Mutating a nanobody against a bacterial nucleotidyltransferase domain

The target is a nucleotidyltransferase domain-containing protein from a Bacteroidota bacterium: MVQQSQIDEIVRILAAECRPEKIILFGSHASGHANEDSDLDLAIVKQTDLPRFKRGREIRRALRSGGRRWAFPMDILVFTPDEMADLSGDPYSLVHEILATGKILYESEQPVRLAAQS

The starting nanobody, numbered sequentially along its chain: DVQLVESGGGSVQAGGSLRLSCAASGRTSSIFAMAWFRQAPGKEREFVVAITRRFHFPSYADSVKGRFTISVDNAKDTVYLQMNSLKPEDTAVYYCAAEDSYYDGGGDYDYWGLGTQVTVSS

Predicted complex (target, then binder):
């Protein structure tokens, strides 16, 4: 069974190394129905220009740092804020499920920004 | 360990269709995502498509969107790539790859097949 202290450590590592805007726990661990075989399901919200298939590299590097080994499977998905917004309106989308059932474990402060140039 | 075996490659004229399969065996419950890459002679390997095993969430390269469709059959531990409206530039060796859920491996994709040839003649 995944322990809360392990989840807290994962969140700390990802927040420090990847600088996401949010980390959301979803799936069976968020709903309270997790068992010994359940994956730890995390959604990372992060602004990036990388295509989806390349976003996992920094996540894997952060979680392996210091020679770490994790004794449980994790499914970690990376979305941009725009992707979250676009997909949240579809009630059959995975994003809708994540937002409806997930628990926010980390949220960055929103920085003050200059207006975008047109 | 996970082993991946591709099949379904072959020759077809431009505009035609092919369906590739990748059967996974071994520790398949640990697979997070499966993907197809391709490599043409003299070129670097390029991403084609991936899908998450549990969530069925696909990601396509721009060059194949609308023409290729990926699907997964978890009962058979197999992914399929339906390739329609094929073009000569789709000619390549197509490789199946898998990403592990345990985050104890070295790369973005931990397991690779040996590939299957797709040839599209004009």
């Amino acid at each position: 069974m995944v322990q809360q202290s392990q989840i807290d450590e994962i969140v700390r590592i990802l927040a420090a190394e990847c600088r996401p805007e949010k980390i959301i726990l979803f799936g069976s661990h968020a709903s309270g129905h997790a068992n010994e075989d359940s994956d730890l399901d995390l959604a990372i919200v992060k602004q990036t220009d990388l295509p989806r298939f390349k976003r996992g590299r920094e996540i894997r590097r952060a979680l392996r740092s210091g020679g770490r080994r994790w004794a449980f499977p994790m499914d970690i998905l990376v979305f941009t804020p725009d992707e979250m917004a676009d997909l949240s309106g579809d009630p059959y989308s995975l994003v809708h499920e994540i937002l409806a059932t997930g628990k926010i474990l980390y949220e960055s402060e929103q920085p003050v920004r200059l207006a975008a140039q047109s | 360990d996970v082993q991946l075996v591709e099949s379904g490659g072959g020759s077809v004229q431009a505009g035609g269709s092919l369906r590739l399969s990748c059967a996974a065996s071994g520790r398949t419950s640990s697979i997070f995502a499966m993907a197809w890459f391709r490599q043409a002679p003299g070129k670097e390997r390029e991403f084609v498509v991936a899908i998450t095993r549990r969530f069925h969430f696909p990601s396509y390269a721009d060059s194949v969107k609308g023409r290729f469709t990926i699907s997964v059959d978890n009962a058979k531990d197999t992914v399929y790539l339906q390739m329609n409206s094929l073009k000569p530039e789709d000619t390549a060796v197509y490789y199946c790859a898998a990403e592990d859920s345990y985050y104890d491996g070295g790369g973005d994709y931990d397991y690779w097949g040996l590939g299957t040839q797709v040839t599209v003649s004009s």

All structures here are predicted, and the binding outcomes are computed from them rather than measured.

1. The binder's CDR3 residue Glu99 forms a salt bridge with target Arg60. Does p.Glu99Tyr increase binding, decrease it or leave it unchanged? Predicted binding decreases sharply, and no reliable pose emerges. The ring may be too bulky here. The starting design remains the current lead.

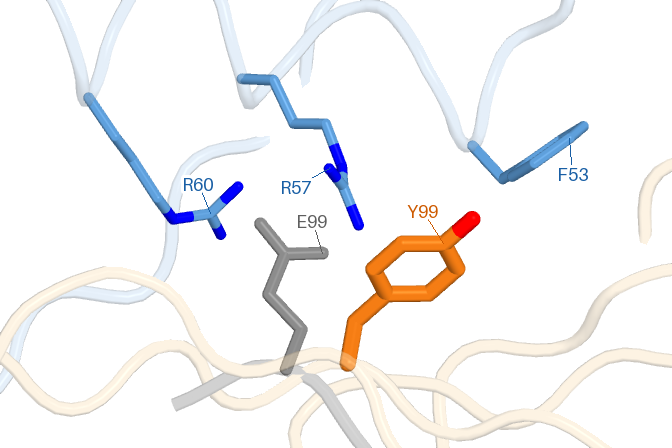
p.Glu99Tyr near target Phe53, Arg57 and Arg60, with the old side chain gray, the new one orange and target residues blue. Each close-up shows one of several predicted models, with close polar atoms joined by dashes; the discussion ignores those that don't recur across predictions.

2. Asp104 in CDR3 only grazes target Arg64 and Arg69. What does p.Asp104Glu mean for target engagement? Probably no change. The longer acid forms a salt bridge with Arg69, perhaps too exposed to add much, and the mutation is not kept.

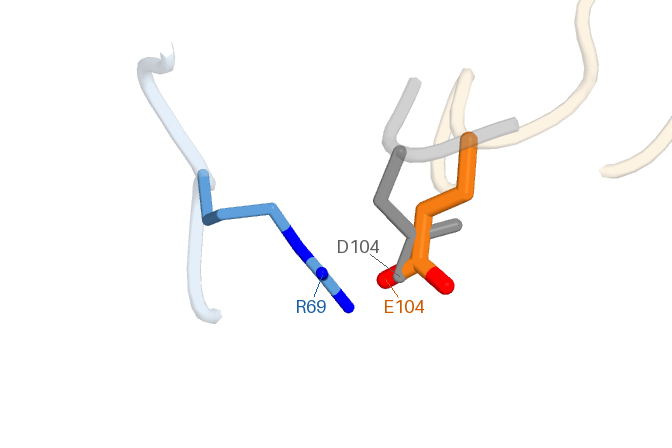
p.Asp104Glu beside target Arg69.

3. Phe55 in CDR2 rests against target Phe26, Asp41, Asp75, Leu77 and Leu94. Ser101 in CDR3 touches target Pro73 and hydrogen-bonds to Asp75 and, backbone to backbone, Met74. How does p.Phe55Val/p.Ser101Arg affect complex formation? It is predicted to be strongly disfavoured, with no dependable pose. Valine may underfill the ring's site, though the two effects cannot be separated.

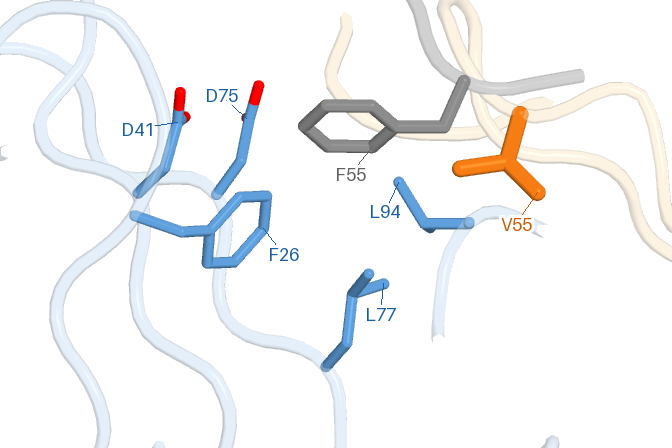
p.Phe55Val laid onto the earlier pose, with target Phe26, Asp41, Asp75, Leu77 and Leu94.

4. Tyr109 in CDR3 just brushes target Phe53. Is it true that p.Tyr109Trp boosts affinity? No, predicted affinity stays about level. Tryptophan makes equally little contact, suggesting a peripheral position, so tyrosine stays.

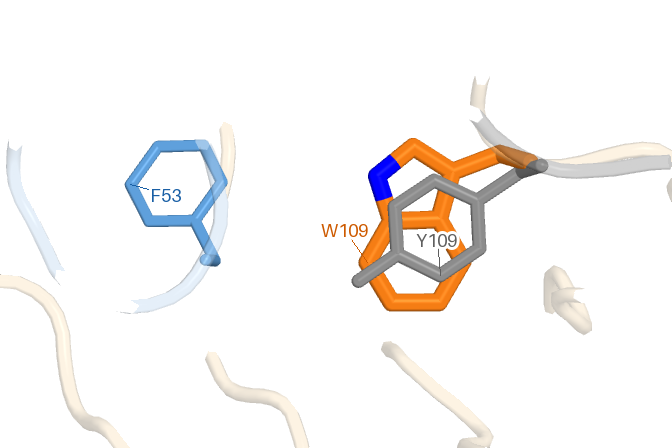
p.Tyr109Trp beside target Phe53.

5. Ser59 in CDR2 scarcely reaches target Arg52. Is binding higher, lower or unchanged with p.Ser59Asp? It is predicted to be essentially unchanged. Aspartate forms a salt bridge with Arg52, and binder Phe37 meets target Phe53. The cost of stripping water from the charges may cancel the gain, and serine is retained.

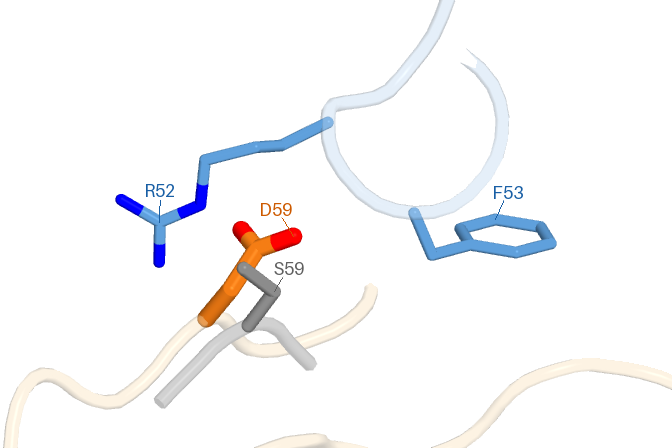
p.Ser59Asp with target Arg52 and Phe53.

6. In CDR3, Tyr102 lies along target Ala71, Phe72 and Pro73, while the Gly105 backbone hydrogen-bonds to target Arg64. What follows for engagement from p.Tyr102Leu/p.Gly105Trp? Probably weaker engagement. The pose shifts: leucine keeps Pro73 and makes a backbone hydrogen bond to Arg64, while tryptophan only skims target Arg57. Binder Tyr103 loses target Arg60, Leu63 and Met74, so either mutation may unseat the loop.

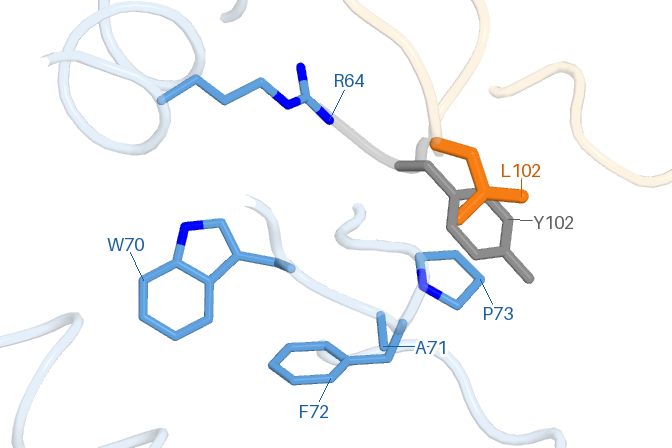
p.Tyr102Leu with target Arg64, Trp70, Ala71, Phe72 and Pro73.

7. Phe57 in CDR2 leans on target Arg52 and Phe79, and Ser101 holds target Pro73, Met74 and Asp75. Does p.Phe57Asn/p.Ser101Lys favour the complex? The complex is predicted to be disfavoured. Asparagine touches target Leu94 instead. Lysine pairs with target Asp39 and makes a backbone hydrogen bond to Arg60, but the bonds to Met74 and Asp75 disappear. Those losses, or a polar residue amid nonpolar ones, could be responsible.

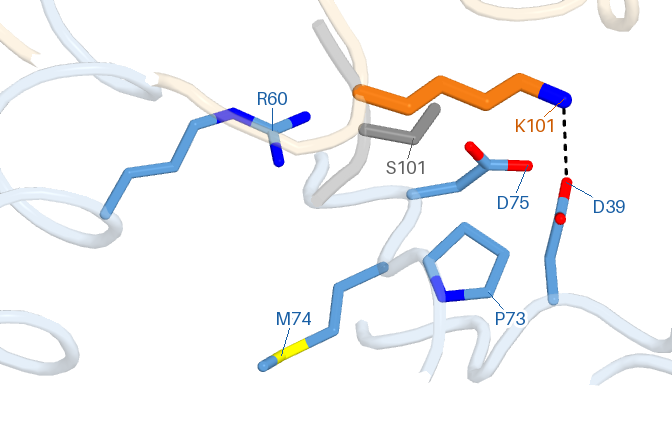
p.Ser101Lys with target Asp39, Arg60, Pro73, Met74 and Asp75.

8. Again Phe57 starts against target Arg52 and Phe79, and Ser101 against Pro73, Met74 and Asp75. True or false: does p.Phe57Ile/p.Ser101Arg raise affinity? True, predicted affinity goes up. Isoleucine nestles against target Arg52 and Leu77. Arginine forms salt bridges with target Asp39 and Asp75 while preserving the Pro73 contact and Met74 backbone bond. Nonpolar fit and charge matching may both contribute, and this mutant becomes the current lead.

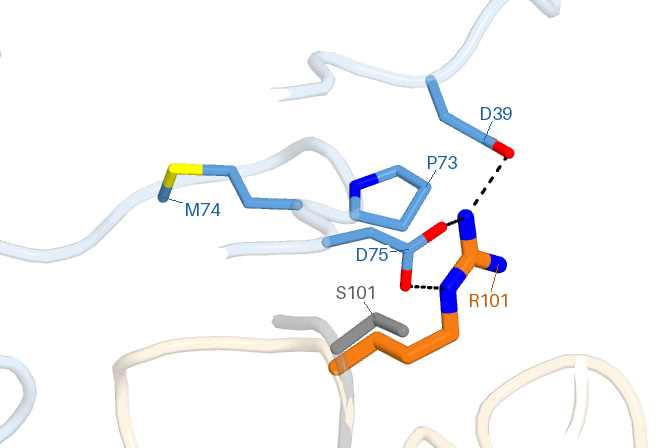
p.Ser101Arg with target Asp39, Pro73, Met74 and Asp75.

9. Phe32 in CDR1 covers target Asp75 and Leu77, and Tyr103 in CDR3 sits among target Arg60, Leu63, Met74 and Ile76. Does binding rise, fall or hold with p.Phe32Asn/p.Tyr103Lys? Predicted binding falls steeply, leaving no credible pose. Both rings give way to polar side chains, and lysine would bring positive charge near Arg60. Either could be the cause.

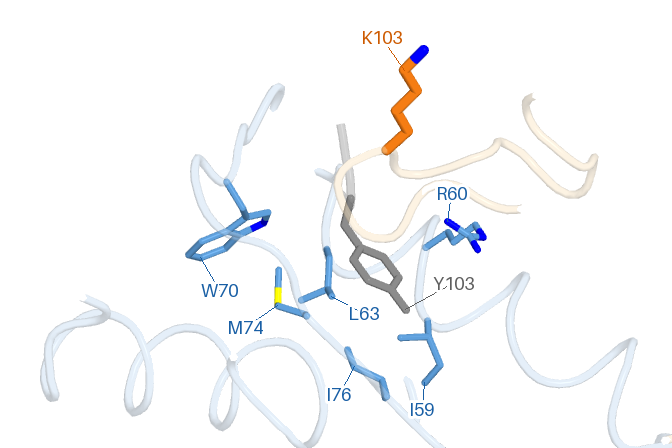
p.Tyr103Lys laid onto the earlier pose, with target Arg60, Leu63, Met74 and Ile76.

10. The binder's Gly105 hydrogen-bonds through its backbone to target Arg64. What is the consequence of p.Gly105Thr for engagement? Probably much weaker engagement. Threonine finds no stable contact, binder Asp100 and Tyr103 release target Arg60, and binder Arg101 loses its bond to target Met74. The loop may need a shape that glycine allows, consistent with mutant 6.

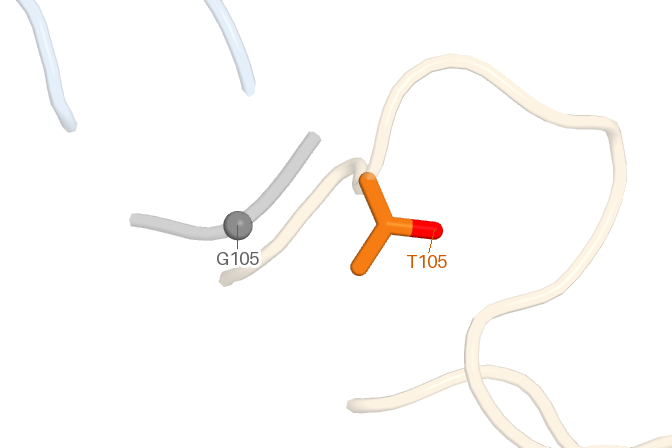
p.Gly105Thr, with the old binder laid onto the new pose and no target residue close enough to draw.

11. The binder's Tyr103 is wedged against target Arg60, Leu63, Met74 and Ile76. How does the complex fare with p.Tyr103Ala? Its formation is predicted to be disfavoured. Alanine hardly reaches target Arg60 and Arg64, the pose moves, and the backbone bond between binder Arg101 and target Met74 breaks. The ring probably anchors CDR3 on this largely hydrophobic patch.

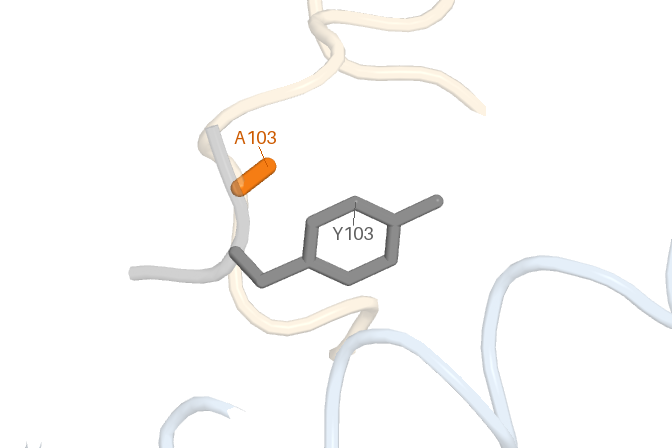
p.Tyr103Ala, with the old binder laid onto the new pose and no target residue near enough to show.

12. In the current lead, Glu99 lies against target Arg60 and forms a salt bridge with it. Is it true that p.Glu99Gln boosts affinity? Yes, predicted affinity rises. Glutamine keeps the packing without the charge, and binder Asp104 gains a salt bridge to target Arg69. Shape seems to matter more than charge at position 99, though the contacts do not fully explain the gain. This mutant is now the current lead.

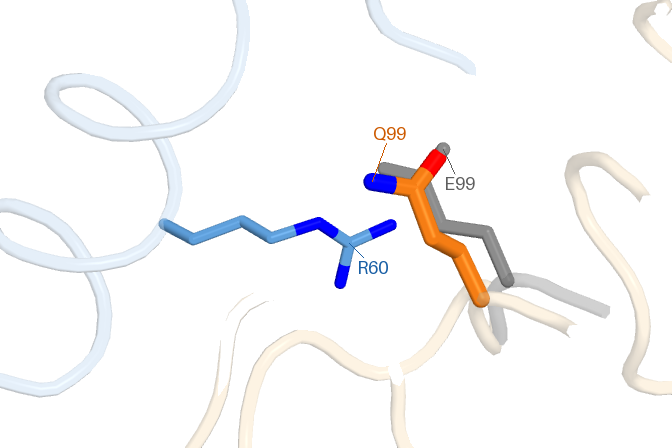
p.Glu99Gln beside target Arg60.

13. The binder's Gln99 rests on target Arg60. Does p.Gln99Tyr increase binding, decrease it or change nothing? Predicted binding decreases greatly, again without a trustworthy pose. Since neutral glutamine works here, tyrosine's bulk is a likelier problem than its lack of charge.

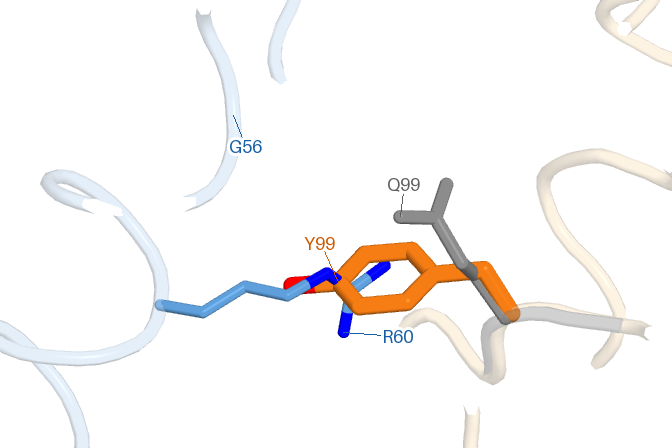
p.Gln99Tyr laid onto the earlier pose, with target Gly56 and Arg60.

14. Arg54 in CDR2 forms salt bridges with target Asp39, Asp41 and Asp75. What happens to engagement with p.Arg54Ser? It probably becomes far weaker. Serine makes only glancing contact with Asp75, and binder Ser59 and Asp104 lose target Arg52 and Arg69, respectively. This acidic cluster appears to need a long, positive side chain.

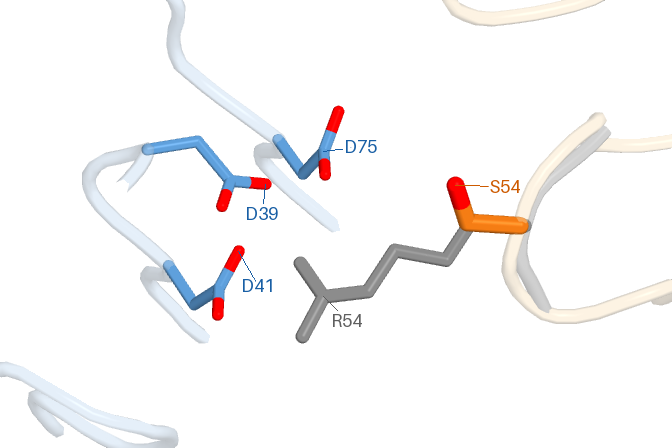
p.Arg54Ser with target Asp39, Asp41 and Asp75.

15. The binder's Ile57 fits against target Arg52 and Leu77. What does the reversion p.Ile57Phe do to complex formation? It is predicted to be heavily disfavoured. The ring trades those neighbours for target Phe79, and binder Asp104 loses target Arg69. This isolates a contribution from isoleucine in the current lead, probably through its compact, branched shape.

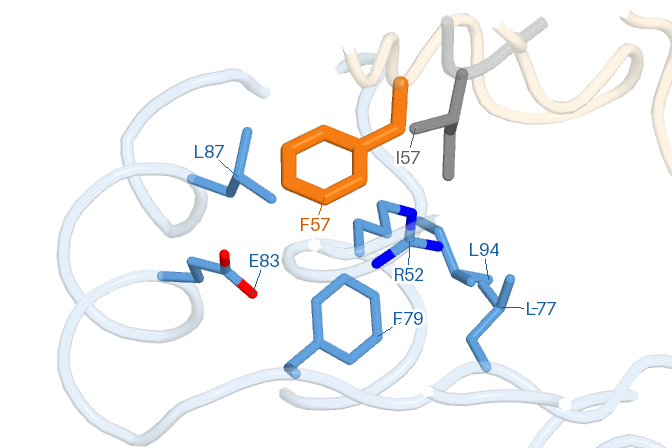
p.Ile57Phe with target Arg52, Leu77, Phe79 and Leu94.

16. The binder's Phe55 contacts target Phe26, Asp75, Leu77 and Leu94, and its Tyr103 contacts target Arg60, Leu63, Met74 and Ile76. True or false: does p.Phe55Val/p.Tyr103Ser boost affinity? False; predicted affinity drops sharply, and no convincing pose remains. Shrinking Tyr103 alone already hurts, and both mutants with Val55 lack a settled pose, so both rings probably matter.

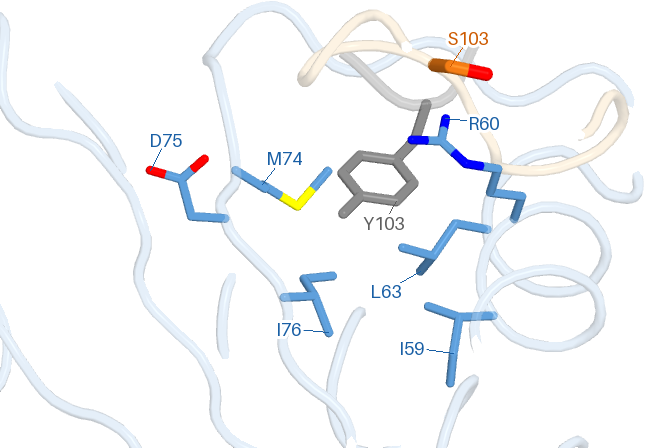
p.Tyr103Ser laid onto the earlier pose, with target Arg60, Leu63, Met74 and Ile76.

The best design is mutant 12, carrying p.Phe57Ile/p.Glu99Gln/p.Ser101Arg. It is predicted to bind far better than the start, with moderate confidence in the modelled interface.

Its sequence is: DVQLVESGGGSVQAGGSLRLSCAASGRTSSIFAMAWFRQAPGKEREFVVAITRRFHIPSYADSVKGRFTISVDNAKDTVYLQMNSLKPEDTAVYYCAAQDRYYDGGGDYDYWGLGTQVTVSS

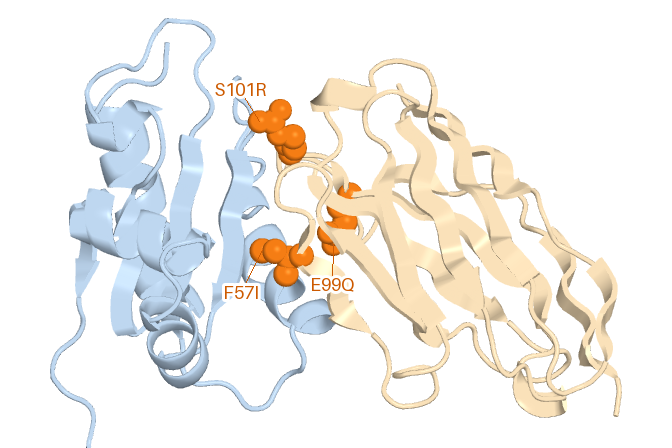
The final complex, with the target pale blue, the binder pale orange and side chains that differ from the start as orange spheres.

For this target, the predictions favour positive charge at the acidic cluster of Asp39, Asp41 and Asp75. Binder Arg54 supplies it, joined by Arg101, which is never tested alone. They also favour nonpolar packing, with binder Tyr103 against target Leu63, Met74 and Ile76, and binder Ile57 against target Arg52 and Leu77. The binder's Phe32, Phe55 and Tyr102 look worth keeping, although each changes only alongside another mutation.

In CDR3, the models prefer glutamine at 99, glycine at 105 and an intact backbone bond from residue 101 to target Met74. They argue against tyrosine at 99, a return to phenylalanine at 57, and small side chains at 54 or 103. New salt bridges from binder positions 59 and 104, or a larger ring at 109, bring little predicted benefit on their own.